# Mutating a nanobody against a Macrococcus DUF1033 family protein

The target is a DUF1033 family protein from Macrococcus, or possibly one domain of it: MFQIKIMRADYEGWWLFEDWQEKVVLTKTFETRAEFMAGYQKQLIDLRQQYPNEVIGKYNIHAFYKNCELEFCEECDEDVQIYHSVIPLENGDVLQDGKLCKCIN

The starting nanobody, numbered sequentially along its chain, is: EVQLVESGGGLVQAGGSLRLSCVASGIKLSRYVLAWYRQPPGNERDWVATIYRSRITYADSVKGRFTVSRDNAKNTLYLQMNSLEPEDTATYYCWDERRRIWGQGTLVTVSS

Here is the predicted structure of the unmutated complex.
Amino acid sequence: MFQIKIMRADYEGWWLFEDWQEKVVLTKTFETRAEFMAGYQKQLIDLRQQYPNEVIGKYNIHAFYKNCELEFCEECDEDVQIYHSVIPLENGDVLQDGKLCKCIN
Amino acid sequence: EVQLVESGGGLVQAGGSLRLSCVASGIKLSRYVLAWYRQPPGNERDWVATIYRSRITYADSVKGRFTVSRDNAKNTLYLQMNSLEPEDTATYYCWDERRRIWGQGTLVTVSS
């Protein structure tokens, strides 16, 4: 079973810090690899239309942001940048770079 | 200009300990995603650990043996390495994720 989880956090999603699943705001589930690959590509295309900034990091995970999407952190006494990250999973495991089709970009 | 300078590397026997330092200039370390990487001789650079504020995550190969900490007053990132094994032999680098800046590295050699 394949999933896409969308995170909203003040860090890029590829770090997978212990609290990352608490930052998930949307989950999409797919039964087949073909449906998943199409859905993953569509998700990236849709986010590119909404966000001017895209960065790619560990495990080939994509994060999206816009400079003005900030939140005040009272504990930090500062504004922090918000990132939207697209996390691909197979059977509950985060997919690594080599597990995705290389034609996804 | 942002610079990261690692130090504390050296030769140590298996089972021993070392503490690496990464001194930053031009940034305040407390605000940024910082990581330790290592490059074993003849191999690619491997991720070791990452710190962001109170969040820390470690590679499985070092979990329980290595500890990351930060001293904000000294603007310094530390890597405490305990129970060292010959497989830990590598050049260790600190990394600023958002600026994509590497330090020069510090060599750690663990002898059997």
């Amino acid at each position: 079973m394949f999933q896409i989880k969308i995170m909203r956090a003040d860090y890029e999603g590829w770090w997978l810090f212990e609290d990352w699943q608490e930052k998930v705001v949307l989950t999409k589930t797919f039964e087949t690899r073909a449906e998943f690959m199409a859905g993953y590509q569509k998700q990236l295309i849709d986010l590119r239309q909404q966000y001017p900034n895209e960065v790619i990091g560990k495990y080939n995970i994509h994060a999206f942001y816009k400079n003005c999407e900030l939140e005040f952190c009272e504990e930090c006494d500062e504004d922090v940048q918000i990132y939207h990250s697209v996390i691909p999973l197979e059977n509950g495991d985060v997919l690594q770079d080599g597990k995705l089709c290389k034609c996804i970009n | 200009e942002v610079q990261l300078v690692e130090s504390g590397g050296g030769l140590v026997q298996a089972g021993g300990s070392l503490r690496l330092s990464c001194v930053a200039s031009g940034i305040k370390l407390s605000r940024y995603v910082l990581a330790w990487y290592r490059q074993p001789p003849g191999n690619e650079r491997d991720w070791v650990a990452t710190i962001y504020r109170s969040r820390i995550t470690y590679a499985d190969s070092v979990k329980g043996r290595f500890t990351v900490s930060r001293d904000n007053a000294k603007n310094t990132l530390y890597l405490q390495m305990n129970s060292l094994e010959p497989e830990d032999t590598a050049t260790y680098y600190c990394w600023d994720e958002r600026r994509r800046i590497w330090g020069q590295g510090t060599l750690v050699t663990v002898s059997s």

All structures and binding outcomes here are predicted by computer, and none has been measured.

## Isoleucine in place of Thr50, arginine in place of Ile56

What do these two mutations in the binder's CDR2 loop do? The candidate ranks far below the starting design. Thr50 originally rests against the target's Trp15 and Phe17, while Ile56 only grazes Phe17. The mutant cannot be placed reliably on the target, so neither mutation can be singled out.

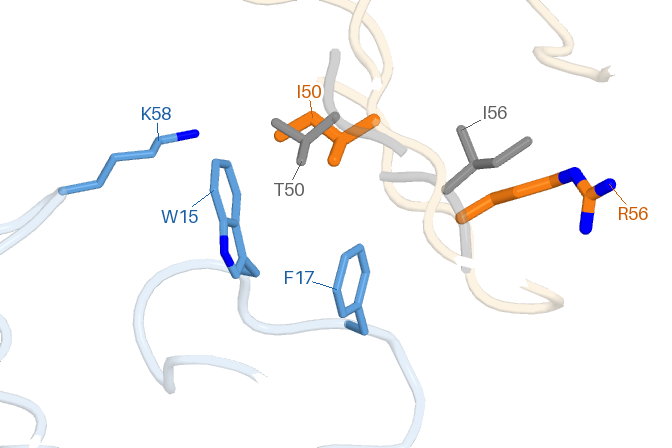
Isoleucine in place of Thr50 and arginine in place of Ile56, with old side chains gray, new ones orange, and target Trp15, Phe17 and Lys58 blue. Dashes in these pictures mark polar contacts in a single prediction; a bond that most other predictions lack is treated as absent in the text.

## Threonine in place of Arg53

How does a small, neutral side chain fare here? It scores far below the starting design. Arg53 forms a salt bridge with the target's Asp10 and leans on its Cys76. Threonine lacks both the charge and the reach, a plausible cause, though no trustworthy model of the complex emerges.

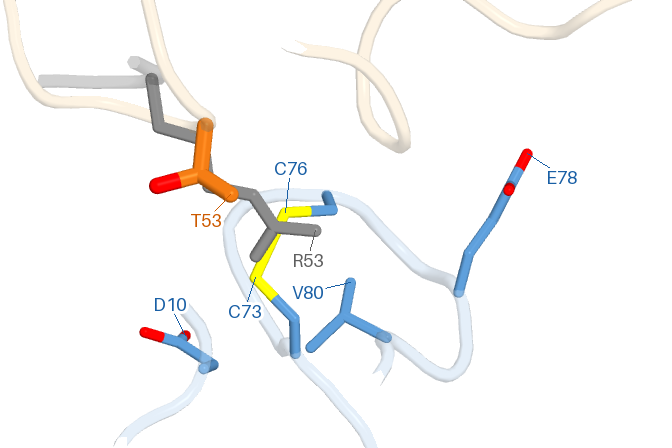
Threonine in place of Arg53, with target Asp10, Cys76 and Glu78.

## Alanine in place of Arg55

What if this nearby arginine is trimmed to a methyl group? The candidate comes out behind in the prediction. Alanine still touches the target's Tyr11 and Phe17, but the salt bridges to its Asp10 and Asp19 vanish. The binder also shifts, taking Trp47 and Thr50 off target Trp15, so those bridges may help position it.

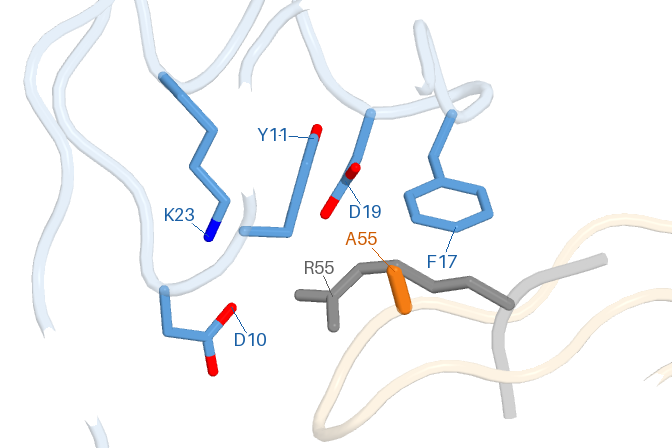
Alanine in place of Arg55, with target Asp10, Tyr11, Phe17 and Asp19.

## Phenylalanine in place of Arg31, serine in place of Thr50, isoleucine in place of Arg55

Suppose two arginines turn hydrophobic and a threonine shrinks: what follows? This candidate ranks far worse than the starting design. The old residues supply salt bridges to the target's Glu78, Asp10 and Asp19, plus aromatic contacts. Removing positive charge from an acidic site probably hurts, but there is no dependable bound structure to check.

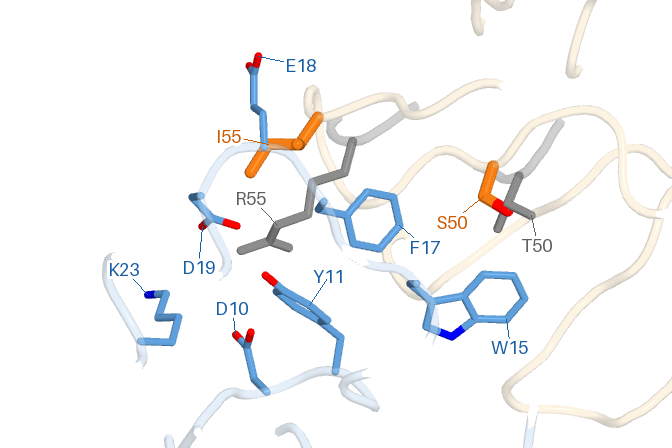
Isoleucine in place of Arg55 and serine in place of Thr50, with target Asp10, Trp15, Phe17 and Asp19.

## Lysine in place of Arg53, proline in place of Thr57, histidine in place of Glu97

Where does this trio land? It ranks about level with the starting design, which remains the running best. As the binder shifts, Lys53 pairs with the target's Glu75 instead of Asp10. Pro57 adds contact with target Trp15, while His97 gives up glutamate's hold on target Trp14 and Trp15. Gains and losses may cancel.

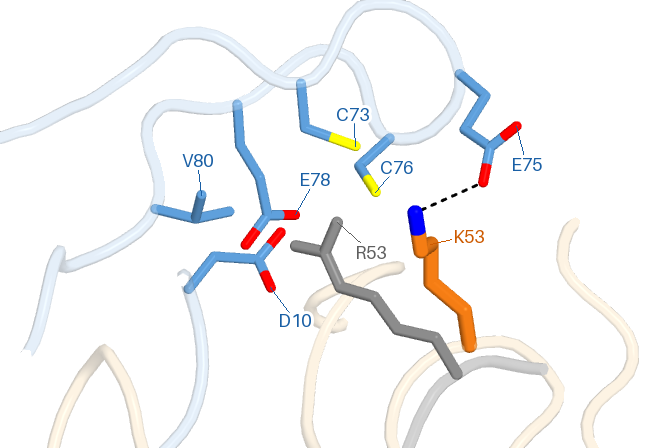
Lysine in place of Arg53, with target Asp10, Glu75 and Cys76.

## Glutamine in place of Arg98

What happens when this CDR3 residue stays polar but becomes neutral? The candidate ranks lower. Arg98 makes a salt bridge to the target's Glu12 and hydrogen bonds to its Tyr83 and Asp10 backbone. Glutamine keeps no lasting contact and the binder moves, which likely explains the drop.

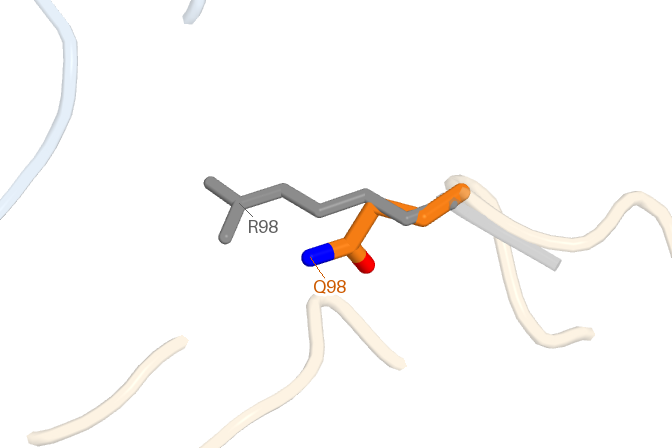
Glutamine in place of Arg98, with the old binder laid onto the new pose and no target residue close enough to draw.

## Leucine in place of Val33, asparagine in place of Glu97, histidine in place of Arg99

What comes of mutating CDR1 and CDR3 together? The candidate scores above the starting design and becomes the running best, carrying all three mutations forward.

Valine touches only the target's Trp15, whereas the longer leucine also reaches Tyr11 and Phe17. Asn97 trades a hydrogen bond with target Trp14 for one with Glu12, which also gains a salt bridge from binder Arg100. Position 99 has no stable contact either way. Fuller aromatic packing and less negative charge near Glu12 could both help, despite binder Arg31 losing its bridge to target Glu78.

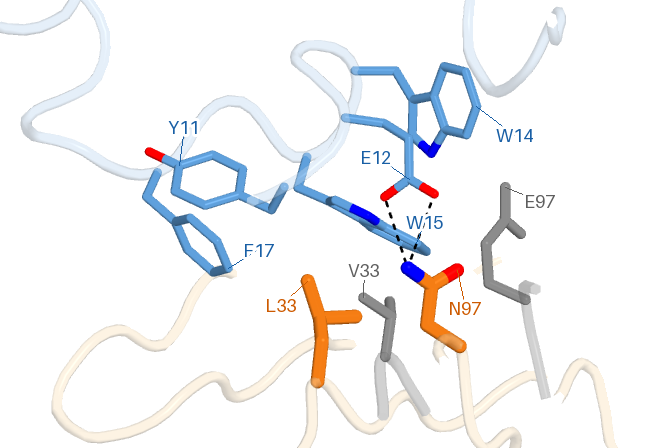
Asparagine in place of Glu97 and leucine in place of Val33, with target Tyr11, Glu12, Trp15 and Phe17.

## Glutamine in place of Ile56

How does a polar amide compare with isoleucine here? It ranks worse than the running best. Isoleucine merely brushes the target's Phe17, and glutamine finds no steady partner, which explains little. The cost may be indirect, since binder Arg55 loses its contact with Phe17 and binder Trp47 leaves target Lys58.

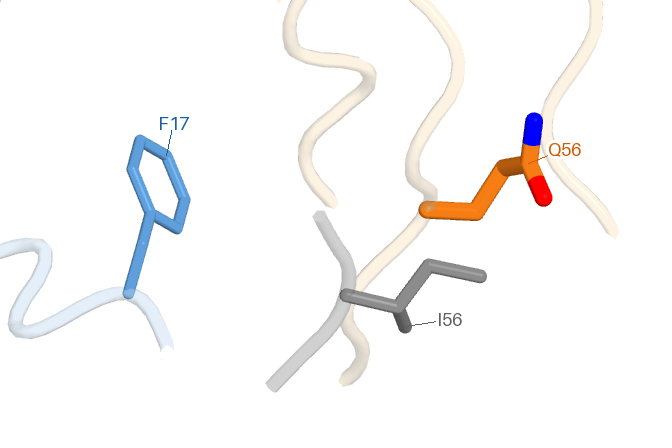
Glutamine in place of Ile56, with target Phe17.

## Lysine in place of both Arg31 and Arg98

Does it matter which side chain carries a positive charge? This candidate comes out ahead in the prediction, and both lysines join the running best. Lys31 keeps arginine's hydrogen bond to the target's Cys76 backbone, packs against that residue, and adds a salt bridge to target Glu78. By now Arg98 has no steady contact, and neither does Lys98. The contacts point toward position 31, but the mutations are not tested apart.

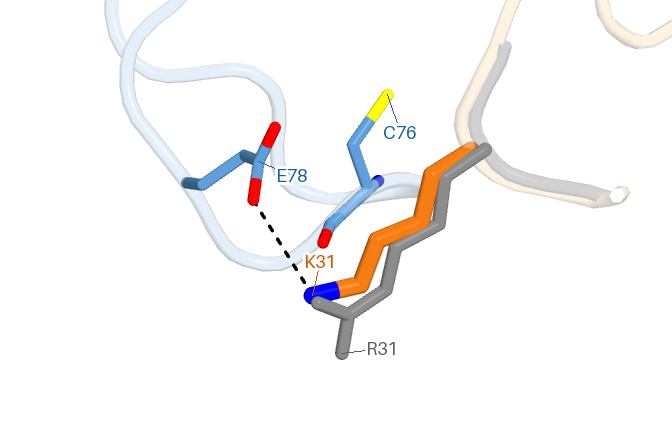
Lysine in place of Arg31, with target Cys76 and Glu78.

## Tyrosine in place of Arg53, leucine in place of Ile56

What about an aromatic ring alongside a swap of isomers? The pair scores far below the running best. Tyr53 lies against the target's Glu75 and Cys76 but cannot replace the salt bridge to Asp10. Leu56, like isoleucine, only skims target Phe17. The lost charge is the likelier cause, given the earlier threonine result.

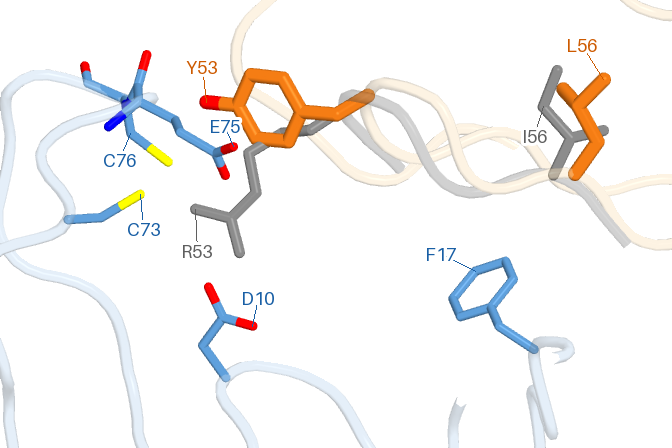
Tyrosine in place of Arg53 and leucine in place of Ile56, with target Asp10, Phe17, Glu75 and Cys76.

## Glutamate in place of Lys31

And if this charge is reversed? The candidate ranks far lower. Glu31 still touches the target's Cys76 but loses both the backbone hydrogen bond there and the bridge to target Glu78. Binder Lys98 takes over that bridge, apparently without making up for an acid placed among acids.

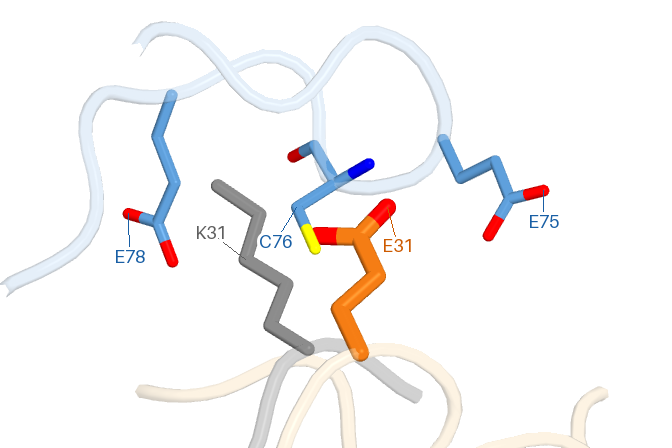
Glutamate in place of Lys31, with target Glu75, Cys76 and Glu78.

## Arginine in place of Tyr32, valine in place of Tyr52

What does exchanging two tyrosines bring? The candidate comes out far behind in the prediction. Arg32 bridges to the target's Glu78, which Tyr32 hardly touches, but binder Lys31 loses its own bridge and hydrogen bond. Val52 stays against target Tyr11 and Phe17 yet cannot hydrogen-bond to Asp10. The new salt bridge seems to displace an existing one, while a polar anchor disappears.

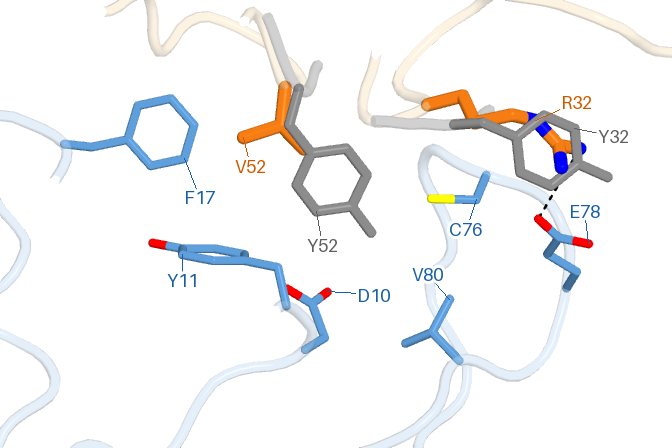
Valine in place of Tyr52 and arginine in place of Tyr32, with target Asp10, Tyr11, Phe17 and Glu78.

## Valine in place of Thr57

What is the effect of turning a hydroxyl into a methyl? The candidate scores about the same as the running best, so threonine stays. These similarly shaped side chains both sit against the target's Phe17, suggesting that the hydroxyl matters little.

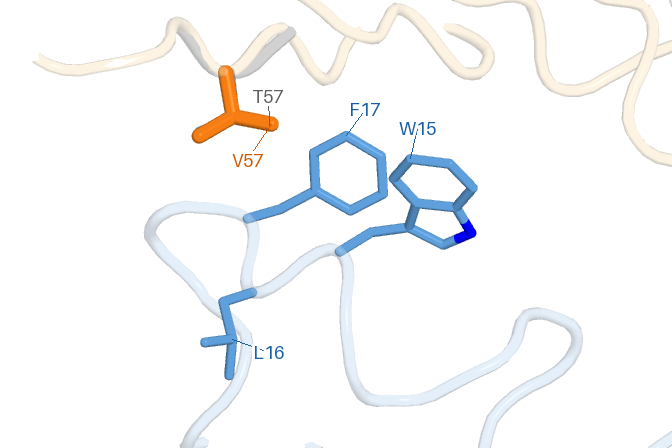
Valine in place of Thr57, with target Trp15, Leu16 and Phe17.

## Valine in place of Leu33, asparagine in place of Tyr52

How do two smaller side chains compare? They rank far worse. Val33 keeps contact with the target's Trp15 but not Phe17. Asn52 touches Phe17 alone, losing target Tyr11 and the hydrogen bond to Asp10. Both may be too short to cover this patch, though their separate costs are unknown.

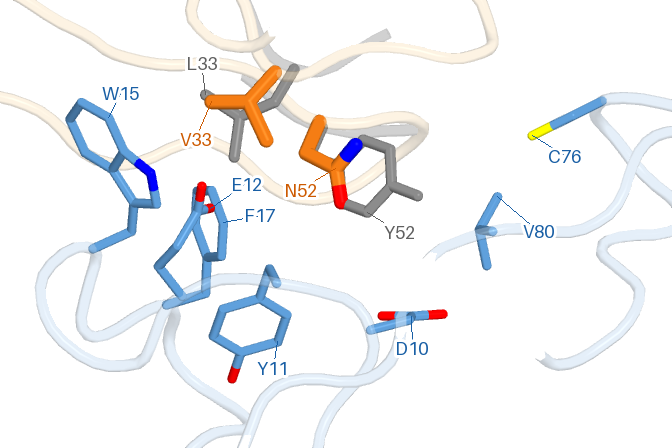
Asparagine in place of Tyr52 and valine in place of Leu33, with target Asp10, Tyr11, Trp15 and Phe17.

## Aspartate in place of Leu33, histidine in place of Arg53, alanine in place of Arg55

Where does a less positive binder stand? This one scores far below the running best. Asp33 hydrogen-bonds to the target's Trp15, but leaves Phe17 and brings negative charge near Glu12. His53 hydrogen-bonds to target Glu75 without bridging to Asp10, and Ala55 loses the bridge to target Asp19. Together they probably match the acidic surface poorly.

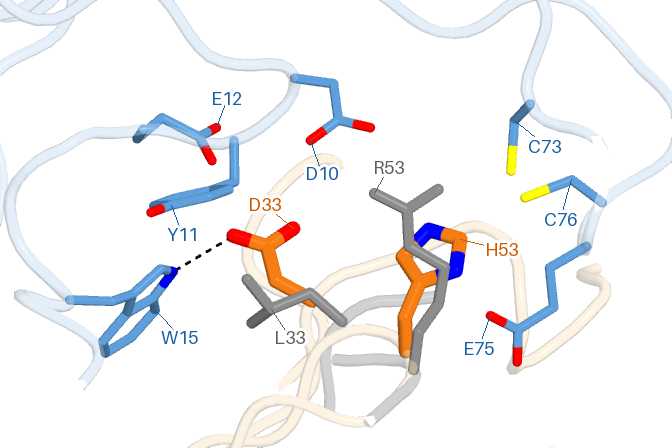
Histidine in place of Arg53 and aspartate in place of Leu33, with target Asp10, Glu12, Trp15 and Glu75.

## Tyrosine in place of Ser30

What does a bulky ring do at this CDR1 position? The candidate ranks higher and becomes the running best. Serine makes no lasting contact, and tyrosine only grazes the target's Glu75 and Cys76. So light a touch does not clearly explain the gain.

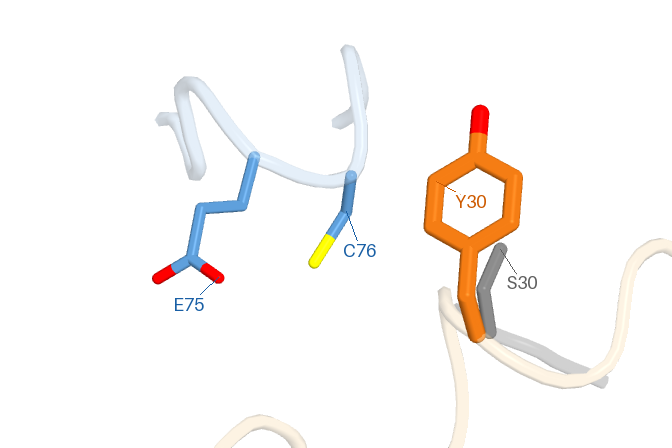
Tyrosine in place of Ser30, with target Glu75 and Cys76.

## What the target wants from a binder

The overall best carries Tyr30, Lys31, Leu33, Asn97, Lys98 and His99. It ranks far above the starting design, and its interface is predicted with confidence.

Its sequence is: EVQLVESGGGLVQAGGSLRLSCVASGIKLYKYLLAWYRQPPGNERDWVATIYRSRITYADSVKGRFTVSRDNAKNTLYLQMNSLEPEDTATYYCWDNKHRIWGQGTLVTVSS

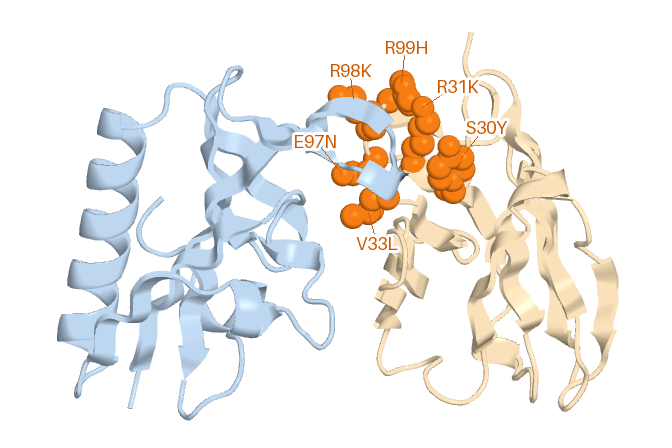
The whole final complex, with the target pale blue, the binder pale orange, and side chains that differ from the start as orange spheres.

The predictions favor positive side chains facing the target's acids: binder Lys31 at Glu78, Arg53 at Asp10 and Glu75, and Arg55 at Asp19. Lysine may also serve at position 53, though it appears only in combination. Binder Arg98 matters in the starting design but later leaves the interface.

Over the target's aromatic patch of Tyr11, Trp15 and Phe17, they favor packing by binder Leu33, Thr50 and Tyr52, with threonine or valine at 57. Binder Tyr52 and Asn97 add hydrogen bonds to target Asp10 and Glu12, respectively. The evidence at 33, 50, 52 and 97 comes only from combined mutations. Binder Tyr30 and Ile56 are also preferred, despite scant contact.

The predictions argue against neutralizing binder positions 53 and 55, placing an acid at 31 and probably at 33, and shortening the side chains that cover the aromatic patch.